# Side-chain swaps in a minibinder against a GIY-YIG nuclease

The target is a GIY-YIG nuclease family protein from Enterobacteriaceae.

Target sequence: MMNDVRKACDIPFNFIRTKNGKAPSHPIDMEARIVTRIENEGLPLIYHGFKGEYKSINSRIVLECESCARIRDIKAKQFLHNPTVCPCNRSKYDNKYKNGQPVLYVMRCGDVGKVGVSHNVLRRKHKLRYQNKMKFDIIEAFEFQDEKDAYAAELFIKKNLVKGDFDIKEGATETFVYNEKMVRNIANVASIF

Starting binder sequence: MSPEMRRLLRRFDRAMAREDAPLAARIARRAIHVLATKGGSERTRRILLAKVSQLLDLMERQQ

In silico complex, binder last:
């Protein structure tokens, strides 16, 4: 499992700069970003090195979880841009890296309404744009103090109000034909919390 | 409607009659959790949504 894992100092890296000066990050610089995140955020992870050939931020790194001793590889890009790194601590990591209190949101793109819960509504909107090729507008956002309450409200709405009327690539089950009565009903549920 | 939901809605109505919005809100949240986990009829859902609207009116009047 560890046969093809090397620290940046053991990786030969050679590149030719283009006329525009663009080149992939040196493995030493990429490793520094990875280690810095672990240290600054107090993550219970041991960084072992790059797995296989280093080419770019899309190259894979090997991490060991200090809590459960599992060893995994993931893309460096995924590690640097996403909060969750080990399933044994998923809820703890998700909460630690969240941008704020959980928000129950209502979004709209044309006739498509979508409800959901996110700790970063702007990031969620951006993800939905890329995944579905749809530019959603945020119509309502209800901040919750208790994550359990936000998910209970969402589950109630998903089971009793919205029916997943649209077959979009990401989040289809939380869609509805946009109308103001449905938005008001969702807002009423959210507002009792 | 389940016996549990009927009891919750009766307790909600009593809290509303006393204008005890904090108690009514706690009962409404519990009723929402019950519907979310155990389900309910369309009629039960409509009744709860109407009661939530009444609670919001009371809360606004008391601010």
């Amino acid at each position: 499992m560890m046969n093809d894992v090397r620290k940046a100092c053991d990786i030969p890296f050679n590149f030719i700069r283009t006329k525009n000066g663009k080149a992939p990050s040196h493995p030493i610089d990429m490793e520094a970003r990875i280690v810095t995140r672990i240290e600054n955020e107090g993550l219970p992870l041991i960084y072992h090195g790059f797995k296989g050939e280093y080419k770019s931020i899309n190259s894979r790194i090997v991490l060991e979880c200090e809590s459960c001793a599992r060893i995994r590889d993931i893309k460096a890009k995924q590690f640097l841009h996403n909060p969750t790194v080990c399933p044994c601590n998923r809820s703890k990591y998700d909460n630690k890296y969240k941008n704020g209190q959980p928000v129950l949101y209502v979004m709209r793109c044309g006739d498509v309404g979508k409800v959901g819960v996110s700790h970063n509504v702007l990031r969620r909107k951006h993800k939905l744009r890329y995944q579905n090729k749809m530019k959603f507008d945020i119509i309502e956002a209800f901040e919750f103090q208790d994550e359990k309450d936000a998910y209970a409200a969402e589950l109630f709405i998903k089971k009793n109000l919205v029916k997943g009327d649209f077959d979009i690539k990401e989040g289809a089950t939380e869609t509805f034909v946009y109308n103001e009565k449905m938005v008001r009903n969702i807002a009423n549920v959210a507002s009792i919390f | 409607m389940s016996p549990e939901m009927r009891r919750l809605l009766r307790r909600f109505d009593r809290a509303m009659a006393r204008e005890d919005a904090p108690l009514a809100a706690r009962i409404a949240r519990r009723a929402i959790h019950v519907l979310a986990t155990k389900g309910g009829s369309e009629r039960t859902r409509r009744i709860l949504l109407a009661k939530v609207s009444q609670l919001l009116d009371l809360m606004e009047r008391q601010q």

All structures and outcomes here come from comparing computed models of the complex, and none is measured.

## R29Y

Does R29Y, in the binder's second helix, impair binding? No, predicted binding is about as before. An aromatic ring replaces a flexible, positively charged side chain, but neither version is placed reliably on the target, so there are no contacts to compare. The starting design remains the running best.

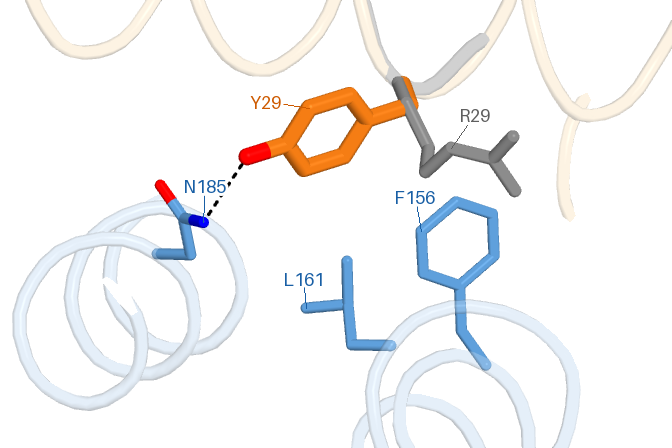
R29Y near target F156, L161 and N185 (blue), with the old side chain (gray) overlaid on the pose of the new one (orange). These views use one predicted model apiece and draw its polar contacts as dashes; the discussion ignores those that don't recur across predictions.

## A36V

With a budget only for variants that improve binding, does A36V qualify? It doesn't; predicted binding is flat. Valine adds two methyl groups close to the backbone of helix 2. The docking is uncertain with either residue, and A36 stays.

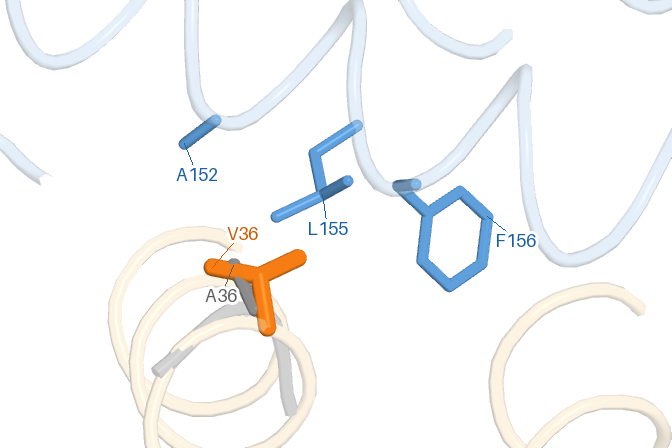
A36V near target A152, L155 and F156, with the old binder overlaid on the new pose.

## I32R

Is I32R a gain-of-affinity swap? No, computed affinity is essentially unchanged. The starting isoleucine in helix 2 has no dependable contacts, whereas the arginine forms a salt bridge with target D149 and rests against target F193. A plausible charge pair does not by itself make a better design, and the swap is set aside.

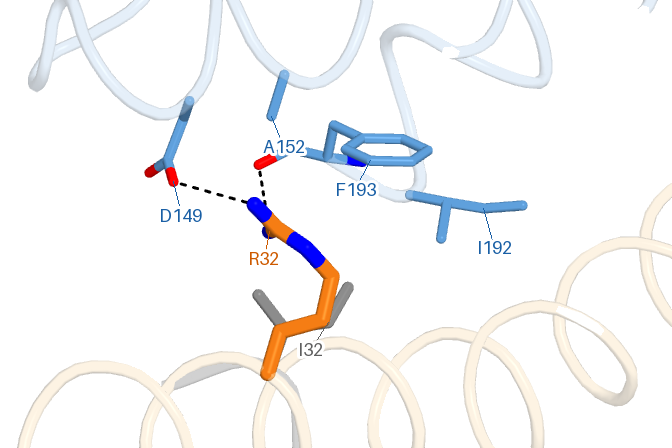
I32R near target D149, A152, I192 and F193, with the old binder overlaid on the new pose.

## L35F

Does L35F give a better, worse or equivalent binder? An equivalent one, by prediction. Phenylalanine keeps this helix 2 position hydrophobic while making it larger and flatter. Neither version settles into a clear binding mode, and leucine is retained.

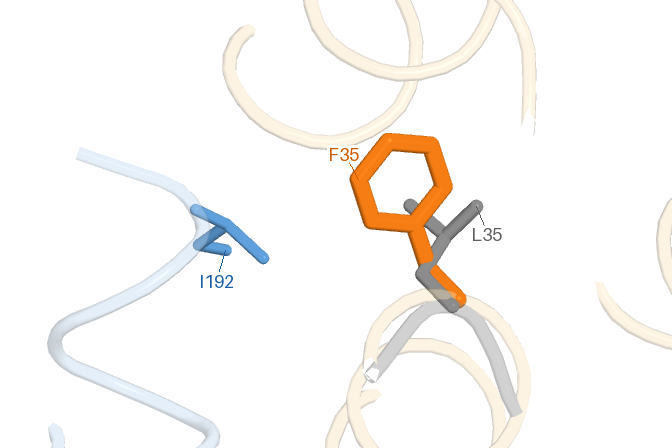
L35F near target I192, with the old binder overlaid on the new pose.

## L48K

How does the L48K variant bind compared with the running best? It is predicted to bind more weakly. The swap puts a charge on helix 3 in place of a hydrophobic side chain. Losing nonpolar surface may be the cost, although neither structure is certain enough to show it.

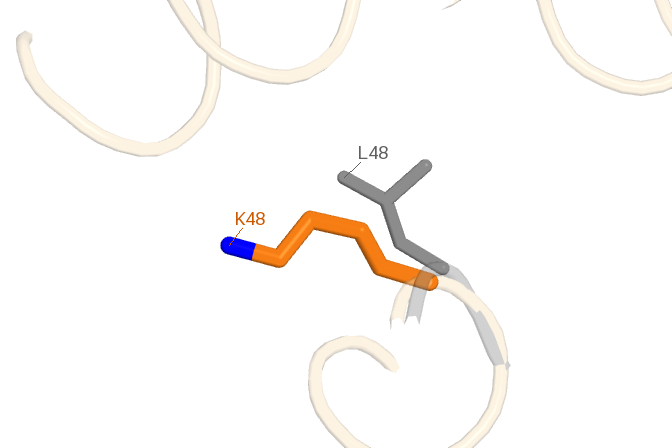
L48K, with the old binder overlaid on the new pose and no target residue near enough to draw.

## V52Q

What does V52Q do to binding? It impairs predicted binding. A compact hydrophobic residue in helix 3 becomes a longer, polar amide. This suggests that the position prefers a nonpolar side chain, though there are no trustworthy contacts before or after.

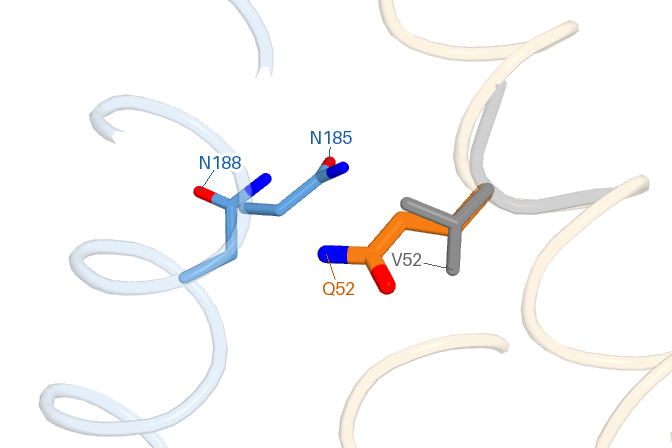
V52Q near target N185 and N188, with the old binder overlaid on the new pose.

## R45E

Does R45E weaken the binder's hold on the target? No, modelled binding stays about level. The swap reverses a charge in helix 3 while keeping a fairly long side chain, and the docking remains unresolved. Changing the sign of the charge alone appears to achieve little here.

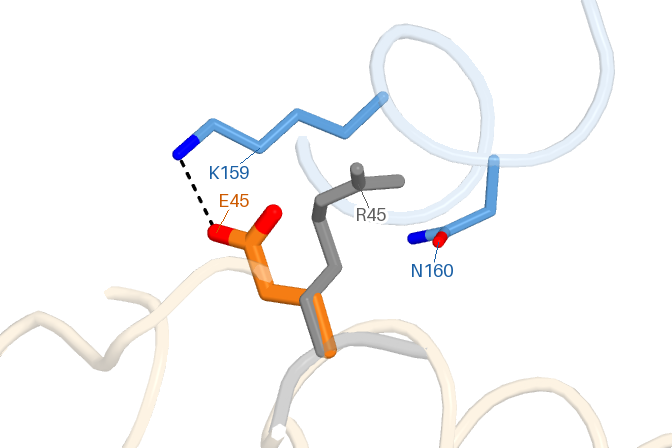
R45E near target K159 and N160, with the old binder overlaid on the new pose.

## V52G

If only improved binders are worth making, does V52G qualify? It doesn't; predicted binding goes down. Glycine removes the hydrophobic side chain and tends to loosen helices. Either effect could matter in helix 3, and without a reliable placement the two cannot be separated.

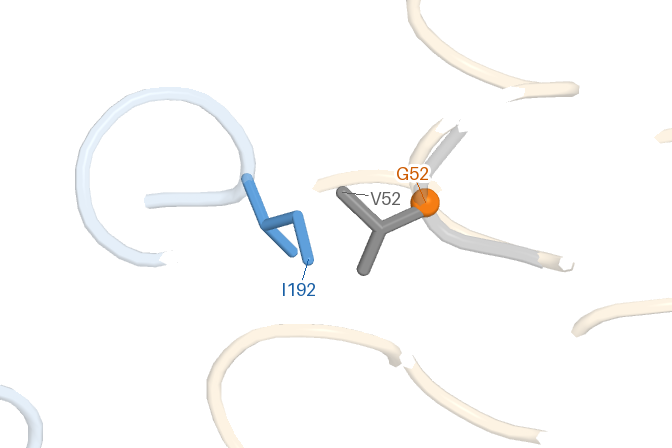
V52G near target I192, with the old binder overlaid on the new pose.

## I32V

Does I32V raise affinity? No, it reduces computed affinity. Valine is one carbon shorter than isoleucine and offers less surface for packing from helix 2. Both complexes are too uncertain for contacts to explain the loss, and the starting design is still the running best.

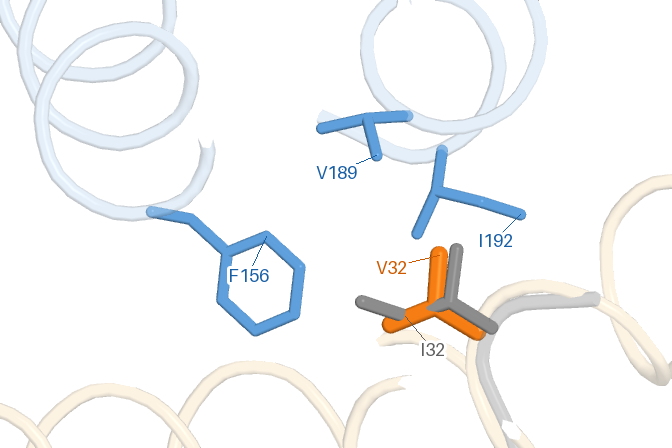
I32V near target F156, V189 and I192, with the old binder overlaid on the new pose.

## R45S

Is the R45S variant better, worse or equivalent? It is predicted to be a far better binder. With arginine at this helix 3 position, the binder has no well-defined place on the target. With serine it docks, and S45 sits against target F156 and N160, forming a hydrogen bond to N160.

Since glutamate brings no benefit here, simply removing the positive charge is unlikely to be the explanation. More probably, a short polar side chain lets the helix approach closely where long, charged ones do not. R45S is carried forward in the new running best.

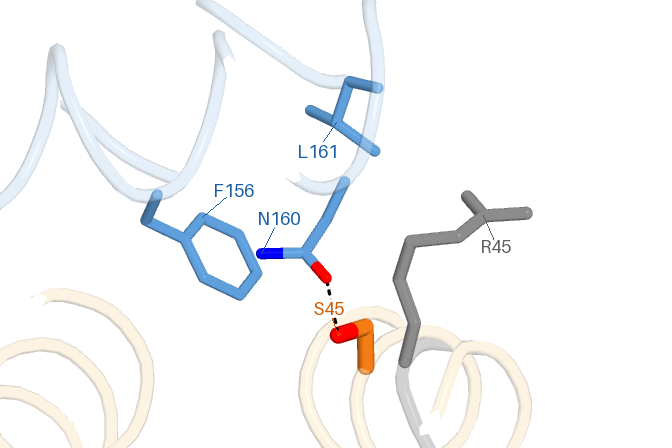
R45S with target F156, N160 and L161.

## A28L

How does A28L bind relative to the new running best? Far more weakly, according to the prediction. In helix 2, A28 only grazes target I192, while leucine packs against it. Elsewhere, however, binder S45 loses its contact with target F156, and binder L56 loses target S191. The added bulk seems to prop helix 3 away from the target, so a local gain costs packing across the interface.

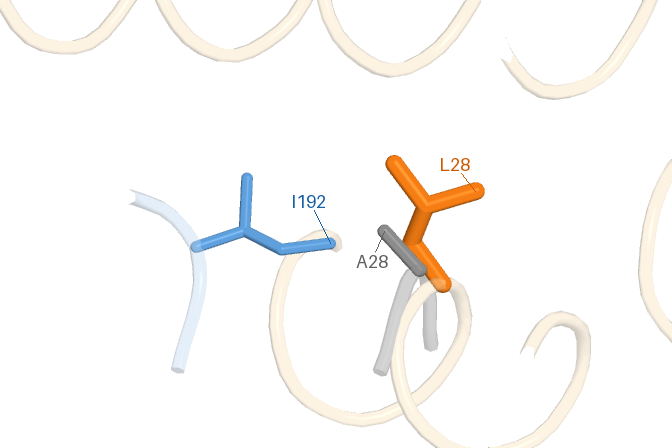
A28L with target I192.

## A25I

What effect does A25I have on binding? It leaves modelled binding about the same. Alanine at this helix 2 position makes only glancing contact with target I192, and the larger isoleucine does no more. The site probably lies at the rim, where extra hydrophobic surface finds little to cover. A25 stays.

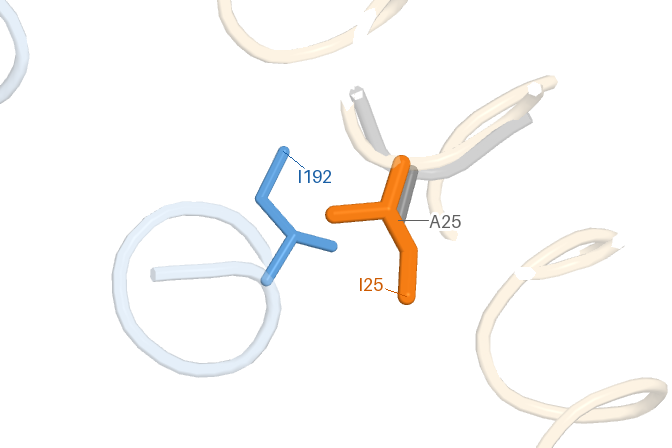
A25I with target I192.

## R29M

Does R29M impair binding? Yes, predicted binding falls sharply. Binder R29 lies against target I192 and F193 and donates a hydrogen bond to the backbone of I192. Methionine keeps both packing contacts, but its side chain cannot donate that bond. The polar end of arginine therefore seems important in the docked binder. The indifference to R29Y comes from the starting design, which has no defined interface to lose.

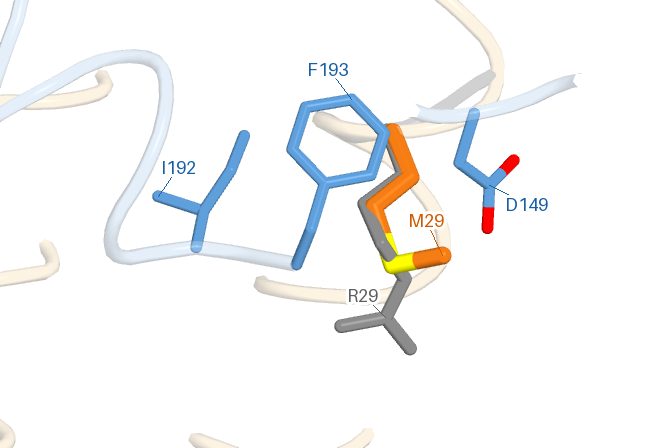
R29M with target D149, I192 and F193.

## I32V with S45 in place

On a budget reserved for improvements, does I32V qualify now that the binder carries S45? It doesn't; computed binding is flat. Binder I32 packs against target F156, I192 and F193. Valine keeps the two aromatic partners but loses I192, and binder L56 also loses contact with that target residue.

The remaining aromatic contacts may be enough to hold this patch together. The same swap is harmful in the starting design, so its effect depends on the rest of the sequence. I32 stays.

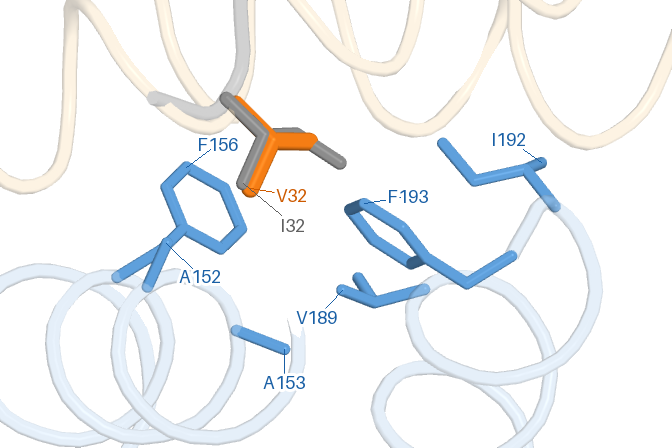
I32V with target A152, A153, F156, V189, I192 and F193.

## T37D

Is T37D a gain-of-affinity swap? No, expected affinity hardly moves. T37, in helix 2, just brushes target K159. Aspartate could in principle pair with that lysine, but it too makes only marginal contact and forms no salt bridge. Opposite charges probably contribute little when so loosely associated, and threonine is retained.

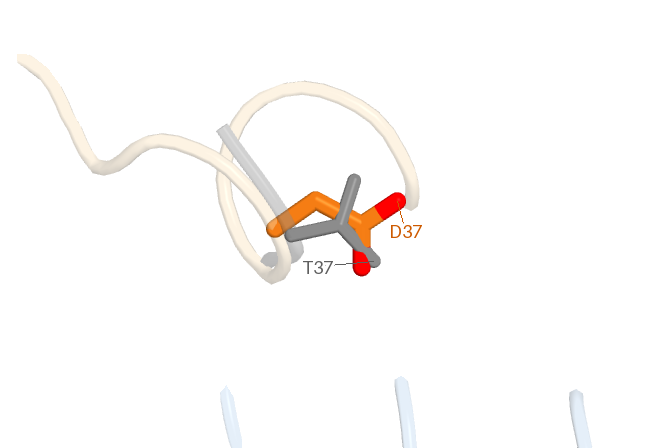
T37D, with no target residue near enough to draw.

## A36L

Does A36L make the binder better, worse or equivalent? Far worse, in the prediction. Binder A36 nestles against target A152, L155 and F156, and its backbone forms a hydrogen bond with target K159. With leucine, the binder can no longer be placed with confidence. The likely reason is that a methyl group already fills the space between the helices, leaving no room for a larger side chain.

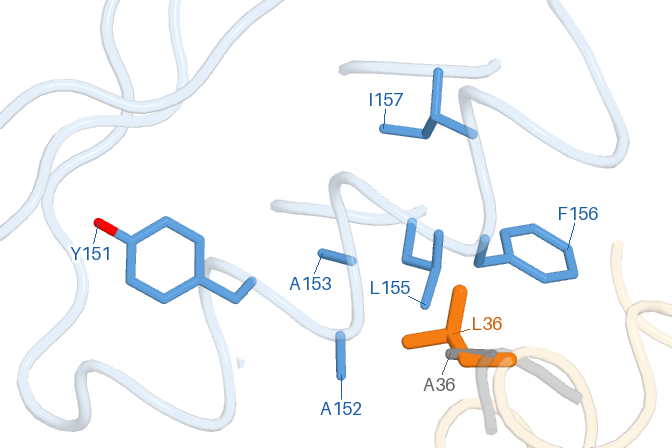
A36L overlaid on the earlier design's pose, among target residues including A152, L155 and F156.

## V52I

How does the V52I variant bind compared with the running best? It is predicted to bind more tightly. Valine and isoleucine both pack from helix 3 against target N188 and I192, while binder L56 loses its contact with I192, so the contacts alone do not explain the gain.

The extra carbon may fill the same space more completely. That reading fits the losses with glutamine and glycine, which both take hydrophobic character away from this position. V52I joins R45S in the running best.

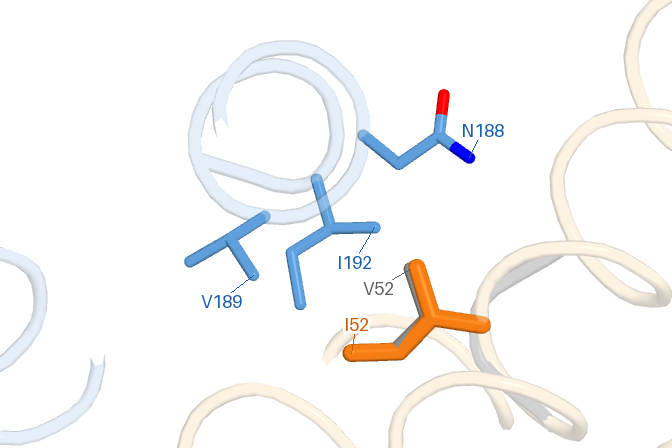
V52I with target N188, V189 and I192.

## A36V with S45 and I52 in place

What does A36V do to a binder carrying S45 and I52? It severely impairs predicted binding. Valine touches the same target residues as alanine, A152, L155 and F156, but the binder shifts on the target. As with leucine, the added bulk probably prevents a close fit. The swap may be neutral in the starting design because that binder has no settled fit to disturb.

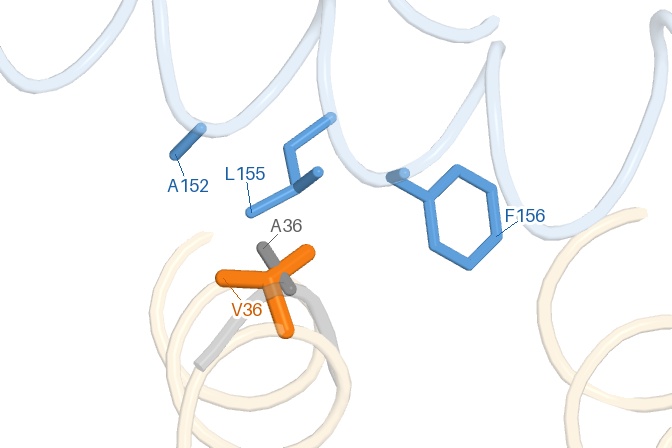
A36V with target A152, L155 and F156.

## What this target wants from a binder

The best design overall carries R45S and V52I. It is predicted to bind far better than the starting design, and its interface is modelled with confidence.

Final binder sequence: MSPEMRRLLRRFDRAMAREDAPLAARIARRAIHVLATKGGSERTSRILLAKISQLLDLMERQQ

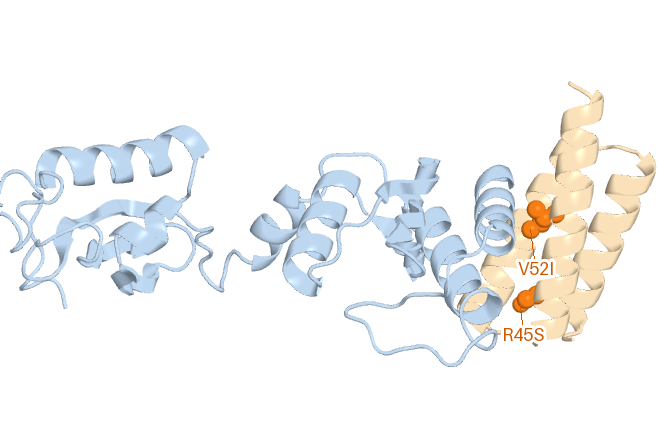
The final complex, with the target in pale blue, the binder in pale orange and the changed side chains, S45 and I52, as orange spheres.

The predictions favor a binder that covers target F156, I192 and F193 with hydrophobic side chains from two helices. Binder I32 touches all three, while L35 and L48 add packing against F156. Along helix 3, L49 meets target L161, I52 meets target N188 and I192, and L56 meets target N188 and S191. At position 52, isoleucine is preferred to valine, and valine to glutamine or glycine.

Hydrogen bonds border this hydrophobic patch. The models favor arginine at binder position 29, where it reaches the backbone of target I192, and a small polar serine at position 45, where it bonds to target N160. Binder H33 also bonds to target D149, although no variant tests its contribution.

The predictions argue against added bulk at binder positions 28 and 36, where alanine appears to let the helices sit close to the target. They also disfavor long, charged side chains at 45, lysine at 48, and a side chain at 29 that packs without hydrogen bonding. Extra hydrophobic surface at 25 or a negative charge at 37, both on the fringe of the interface, brings no predicted benefit.